Q: The target is a TlpA family protein disulfide reductase from a Gammaproteobacteria bacterium.

Target sequence: MARLLFVLLLAWGGAGSAVAANLPPHWQLGYPDLDGQTRTLSQWQGRIVAVNFWATWCPPCLREIPEFVEFQAAHEGELQIVGIGMDDADKLANVARTLNINYPILVSDPRQNLGLLSEWGNNRGVVPYTVFFDADGEMRIKHRGPLDRETLESYFAELQSPRKR

Starting minibinder: DNEESRKYIESYIEKARLHLKVMQEYKDETGTDDKEEMARYAAEKLKDIMGSSFAYELAIIVVQDEDFDLDKPEEFLEKLKEVLEEMQ

Predicted structure:
């Protein structure tokens, strides 16, 4: 325990500014949550992170959400799903309540950022779209279209292994 | 579920066609060649008809498409339809 904290302290202690500089570029982007508070992915550093882009008018987005809710519960502590909703915050909040979404929902106003999906590697611009980062913060998987449980489990198993060269 | 998906894609493409039409009208009126300017205008004009977030989603798709050519709208719409079909 102390040796792991010592290694983390050395990484942080010798590089307090470098810790911020070592974060993946996407993890430095801030988005408001449903309460209007700005959040970044850095708070989930050390987990596998799945960033899901969606909208309330998107039926395939809505159809996959129940599976995300179950998957999040099954992998608590090892994986964090984060939704980035490209819609009005009140509409996103209604869906989150109705579907019992158990993971954070962040908001990106599409009027303010027409480049959002391209910034995340989706030049097609269609949702749903999910990006997976491994525990080291490396973007490993970019998935266009809805996800099912089998594919989610396959990706999770892949991401638990060290990044392949 | 194929019928629901077909209706969704058909509606999506009809709204995209309207978006491109409004972009063309703006280009004809102003003479602009700025794709983002045209796409933002169309989204703002159409937001009350199709919803603001969806109207701006169409603007995102247009702006991000490096091969977009307003003089070939059916090529864009067919490409978009194929993407939507792959994602169902």
């Amino acid at each position: 325990m102390a040796r792991l904290l010592f290694v983390l302290l050395l990484a942080w202690g010798g590089a307090g500014s470098a810790v911020a500089a070592n974060l993946p570029p996407h993890w430095q982007l801030g988005y408001p949550d449903l309460d209007g508070q700005t959040r970044t992915l850095s708070q989930w550093q050390g987990r596998i992170v799945a960033v899901n882009f969606w909208a309330t008018w998107c039926p395939p987005c809505l159809r996959e959400i129940p599976e995300f809710v179950e998957f999040q519960a099954a992998h608590e502590g090892e994986l964090q799903i984060v939704g980035i909703g490209m819609d009005d915050a009140d509409k996103l909040a209604n869906v989150a309540r109705t579907l019992n979404i158990n993971y954070p929902i962040l908001v990106s106003d599409p009027r303010q950022n027409l480049g959002l999906l391209s910034e995340w590697g989706n030049n097609r611009g269609v949702v749903p779209y999910t990006v997976f980062f491994d525990a080291d913060g490396e973007m490993r998987i970019k998935h266009r279209g809805p996800l099912d449980r089998e594919t989610l489990e396959s990706y999770f198993a892949e991401l638990q292994s060290p990044r392949k060269r | 579920d194929n019928e629901e998906s077909r209706k969704y894609i058909e509606s999506y493409i009809e709204k995209a066609r309207l978006h491109l039409k409004v972009m063309q009208e703006y280009k004809d009126e102003t003479g602009t060649d700025d794709k983002e300017e045209m796409a933002r205008y169309a989204a703002e004009k159409l937001k009350d008809i199709m919803g603001s977030s969806f109207a701006y989603e169409l603007a995102i798709i247009v702006v991000q498409d490096e091969d977009f050519d307003l003089d070939k709208p059916e090529e864009f719409l067919e490409k978009l339809k194929e993407v939507l079909e792959e994602m169902q």

A: Every structure and every effect on binding described here comes from computation, with nothing measured at the bench.

Q: What does Y8R do to the binder?

A: It makes a far poorer predicted binder, so the starting design remains the parent. Y8, in the binder's first helix, rests against the target's P59 and P60. With arginine there, no reliable bound arrangement emerges. Aromatic rings stack well on prolines, and a flexible, charged chain is probably a poor substitute.

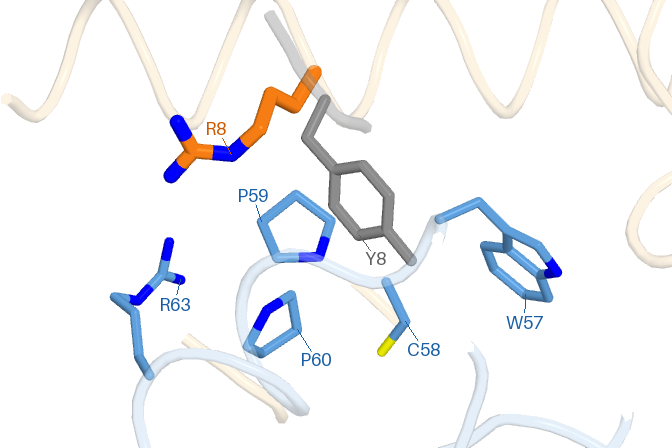
Y8R is overlaid on the parent's pose near target P59, P60 and R63, with the old side chain gray, the new one orange and target residues blue. Dashes in these pictures mark polar contacts in a single prediction; the text counts only contacts that most of the models share.

Q: How does S52E, in the third helix, compare?

A: This mutant scores above the parent and takes its place. The serine only grazes the target's R111, whereas glutamate lies against it and forms a salt bridge. The binder's V63 also picks up a contact with target L114. The new carboxylate sits near the target's negatively charged D88, but the gains apparently outweigh that repulsion.

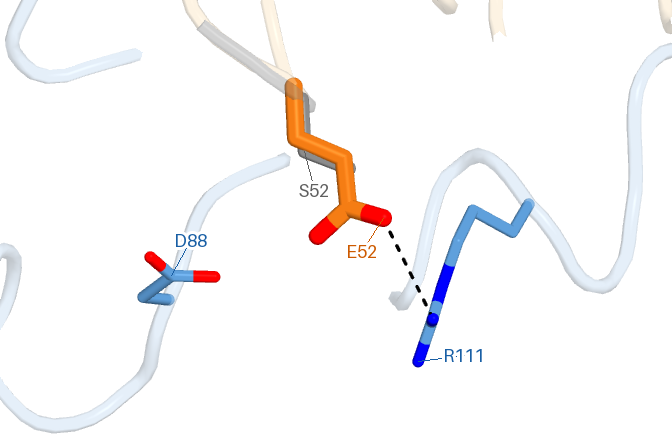
S52E is shown with target D88 and R111.

Q: And E57D, further along that helix?

A: It scores far below the parent, which keeps its glutamate. The binder's E57 leans on the target's W57. Aspartate keeps that contact, adds a hydrogen bond to the tryptophan and touches target M86 and P110, so the contacts alone do not explain the drop. Possibly the shorter chain holds its charge among nonpolar groups, where shedding water is costly.

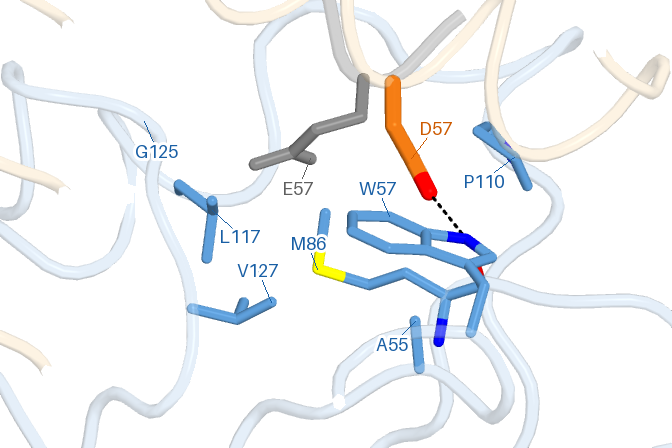
E57D is shown among target W57, M86, P110 and V127.

Q: What happens with M87L, in the fourth helix?

A: Predicted binding is about level, and the parent is unchanged. The binder's methionine covers target V126, V127 and G145. Leucine holds on to V126 and G145 and trades V127 for R144. One sizeable hydrophobic side chain seems able to stand in for another on these loops.

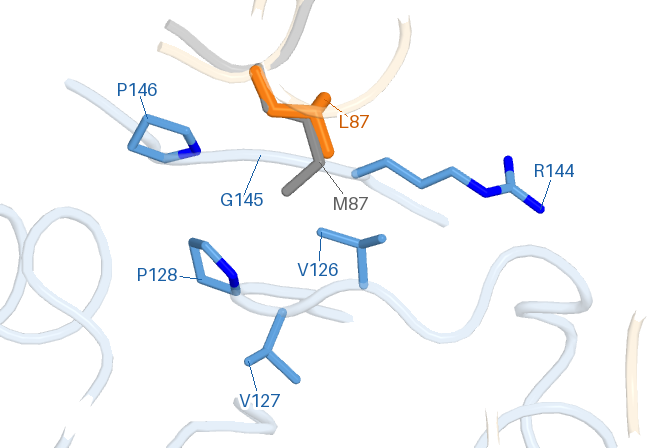
M87L is shown beside target V126, V127, R144 and G145.

Q: What about R40F, in the second helix?

A: The mutant is a much poorer predicted binder and is set aside. The binder's R40 hydrogen-bonds to the backbone of target R111 and lies along target L114. Phenylalanine could in principle suit a leucine, but its ring cannot make that hydrogen bond, and the model finds no convincing way to dock the mutant.

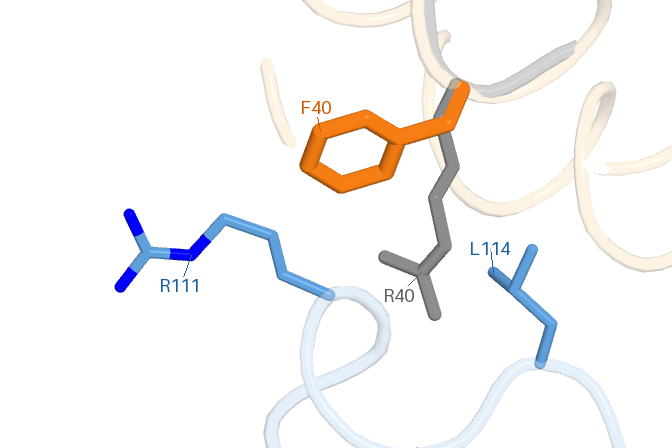
R40F is superimposed on the parent's pose beside target R111 and L114.

Q: And R40Y, at the same position?

A: This too scores far below the parent, so R40 stays. Again there is no dependable complex to inspect. Tyrosine can donate a hydrogen bond, but from the end of a rigid ring. Both aromatic swaps suggest that arginine's flexible reach or its charge matters for meeting the target's R111 backbone while lying against L114.

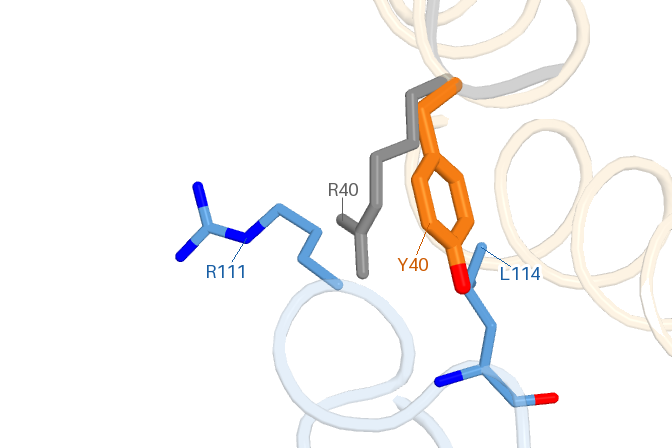
R40Y is superimposed on the parent's pose beside target R111 and L114.

Q: How does S53A fare, back in the third helix?

A: It is a better predicted binder and becomes the parent, now carrying S52E + S53A. The serine hydrogen-bonds to target W57 and sits against target D87. Alanine gives up the bond and keeps the D87 contact. The hydroxyl may not repay the cost of its burial, and alanine also favors a helix more than serine does.

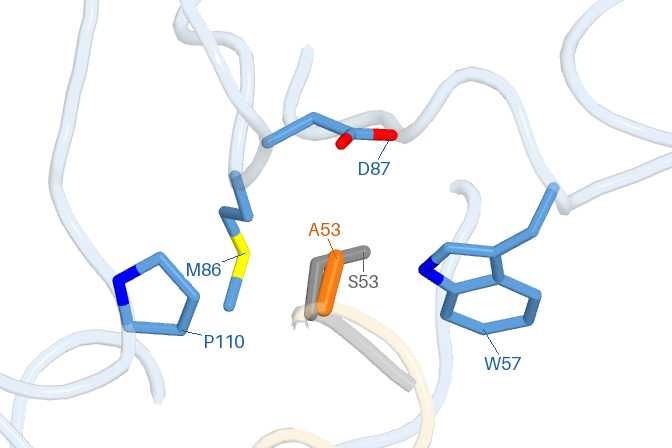
S53A is shown with target W57, M86, D87 and P110.

Q: What comes of M87N?

A: The mutant falls far below the parent and is dropped. In this parent, methionine touches target V126 and G145, but asparagine reaches only G145. Elsewhere the binder's Y12 loses target W57, while its E86 gains a salt bridge with target R124. A short, polar amide is probably a poor cover for the valine, which both methionine and leucine reach.

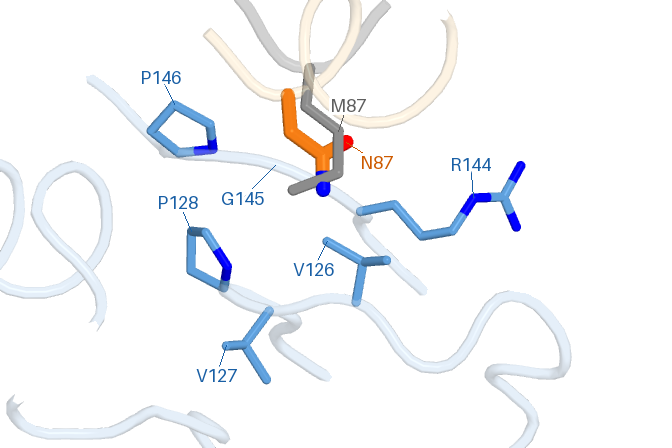
M87N is shown near target V126, V127 and G145.

Q: What is the effect of A53N?

A: It gives a much poorer predicted binder, so alanine remains. Asparagine keeps the contact with target D87, hydrogen-bonds to D87 and D88, and touches P110. Further off, the binder's M87 gains target V127 and its E52 no longer sits close to target D88, but its Y12 and L84 lose target W57 and V126. The larger side chain may shift the whole binder, at a cost the new hydrogen bonds do not recover.

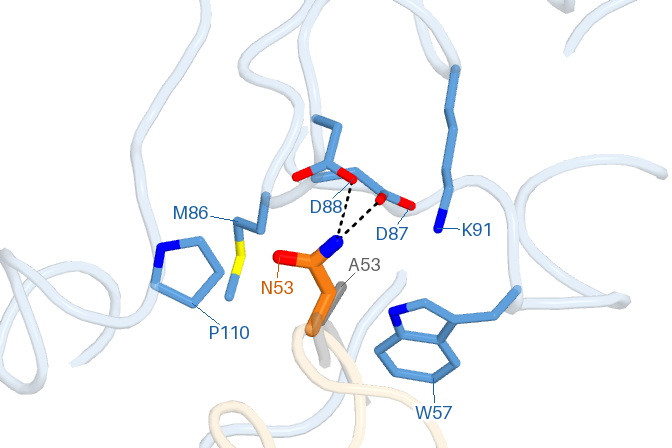
A53N is shown among target W57, D87, D88 and P110.

Q: Where does M87Y land?

A: It scores about the same as the parent, and methionine is kept. Tyrosine spreads beyond target V126 and G145 to V127, P128, R144 and P146, and hydrogen-bonds to the V126 backbone. The binder's I61 gains target V126 as its L84 loses it, and its E86 pairs with target R124. The site evidently has room for a ring, but covering more of it brings no clear predicted benefit.

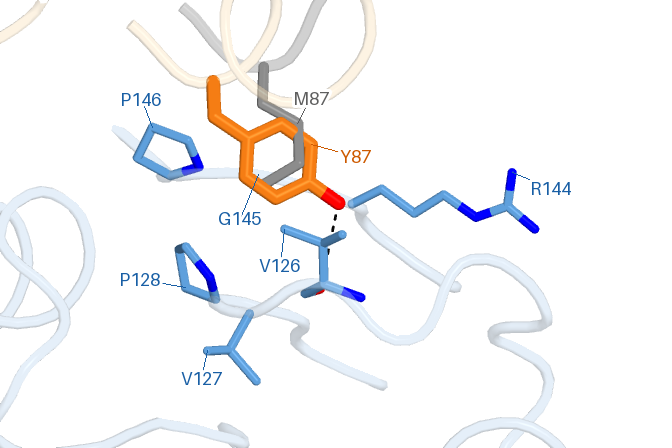
M87Y is shown with target V126, V127, P128, R144, G145 and P146.

Q: And A53R?

A: The mutant is a far poorer predicted binder, leaving the parent as it is. Alanine tucks against target D87, while the arginine version has no trustworthy docked structure. A positive charge might seem suited to the target's D87 and D88, but together with the asparagine result, this suggests there is room only for something small.

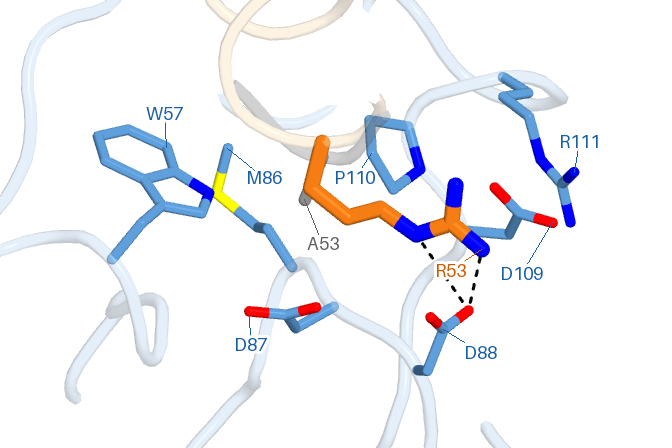
A53R is placed on the parent's pose near target W57, D87, D88 and R111.

Q: What does the neighboring swap F54V do?

A: It scores well below the parent, a large drop, and is not carried forward. The binder's F54 packs against target W57, and with valine the binding position becomes uncertain. Valine probably cannot replace the broad contact between two aromatic side chains, and its branched shape is also less suited to a helix.

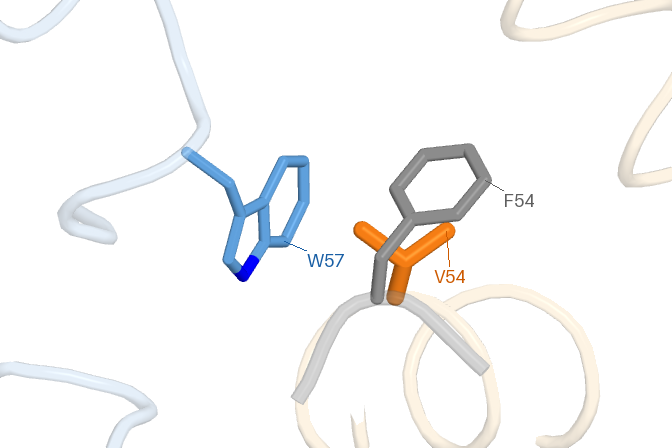
F54V is placed on the parent's pose next to target W57.

Q: How does E57H turn out?

A: This is a better predicted binder, and the parent becomes S52E + S53A + E57H. Where glutamate touches only target W57, histidine also meets M86 and V127 and hydrogen-bonds to the backbone of G125. The binder's M87 gains target V127 and P128, though its A59 loses target L114. A largely neutral side chain that can donate a hydrogen bond plausibly suits this mostly nonpolar spot better than either acid.

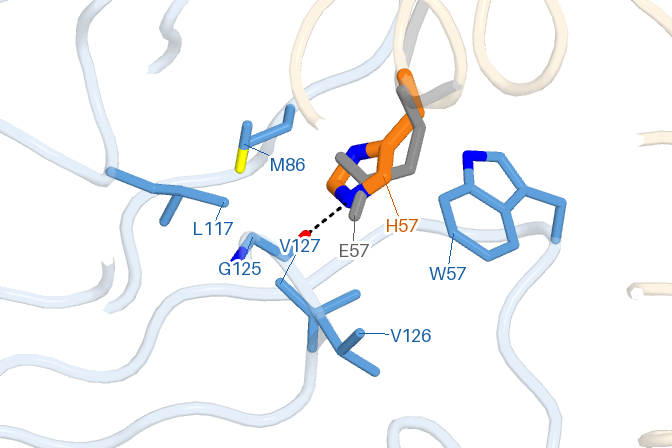
E57H is shown among target W57, M86, G125 and V127.

Q: What about I61Q, a turn further along?

A: There is little to separate it from the parent, so isoleucine stays. Both side chains rest on target G125, and glutamine adds a hydrogen bond to its backbone. Meanwhile the binder's M87 slips away from target V127 and P128. The gain and the loss may simply cancel.

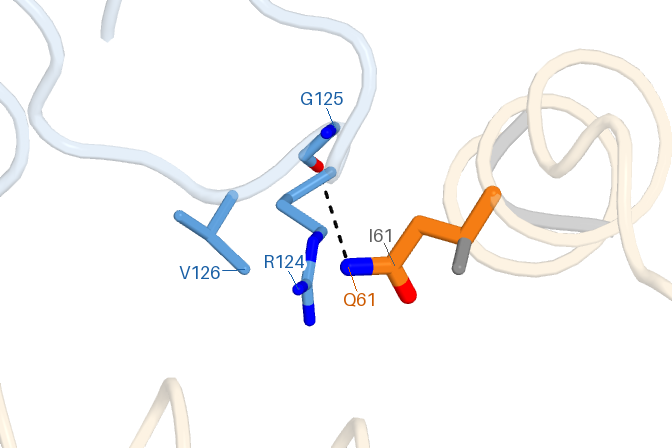
I61Q is shown beside target R124, G125 and V126.

Q: And H57Q?

A: It scores roughly level with the parent, which retains histidine. Glutamine preserves the contact with target W57 and the hydrogen bond to the G125 backbone, but not the contacts with M86 and V127. The binder's A59 and Q64 gain target L114 and G115 respectively, while its M87 loses target V127 and P128. The ring thus appears dispensable, and what both residues share is a neutral donor that reaches G125.

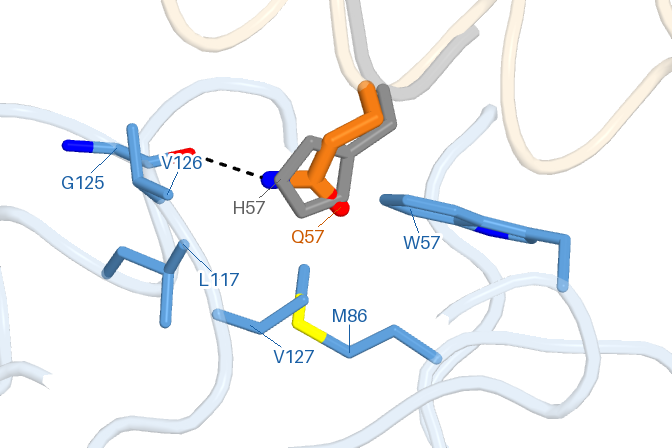
H57Q is shown among target W57, M86, G125 and V127.

Q: Which design is best overall?

A: The one carrying S52E + S53A + E57H. It is a far better predicted binder than the starting design, and its interface is modelled with confidence.

Final sequence: DNEESRKYIESYIEKARLHLKVMQEYKDETGTDDKEEMARYAAEKLKDIMGEAFAYHLAIIVVQDEDFDLDKPEEFLEKLKEVLEEMQ

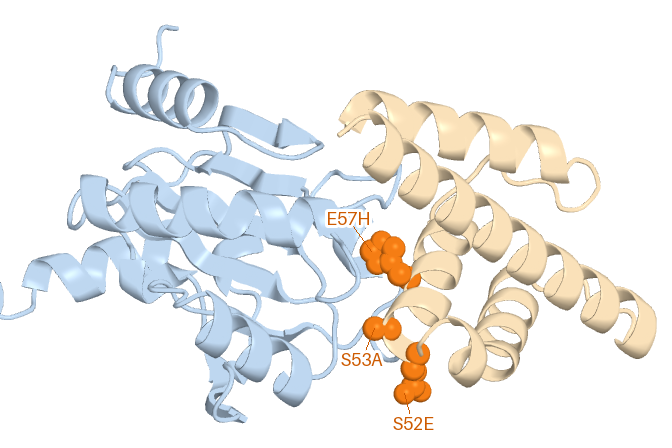
The whole final complex is shown with the target pale blue, the binder pale orange and the side chains that differ from the start as orange spheres.

Q: What does this target want from a binder?

A: The predictions favor aromatic side chains at binder positions 8 and 54, lying on the target's P59 and P60 and on its W57, respectively. Around target R111, they favor arginine at binder position 40 to bond with the backbone and glutamate at 52 to pair with the side chain.

Binder position 53, against target D87, does best with a small alanine. Position 57 prefers histidine or glutamine, donating a hydrogen bond to the target's G125 backbone. Position 87 wants a sizeable, mostly hydrophobic residue over target V126, with methionine, leucine and tyrosine about equal, and position 61 accepts isoleucine or glutamine. The binder's Y12, E36, Y56, I60, Q64, V83 and L84 also touch the target, but no mutant tests them.

The swaps to avoid, by these predictions, are arginine at binder position 8, aromatic rings at 40, asparagine or arginine at 53, valine at 54, aspartate at 57 and asparagine at 87. Extra hydrogen bonds are no guarantee of better predicted binding: they seem to help only when the side chain's size and charge also suit its surroundings.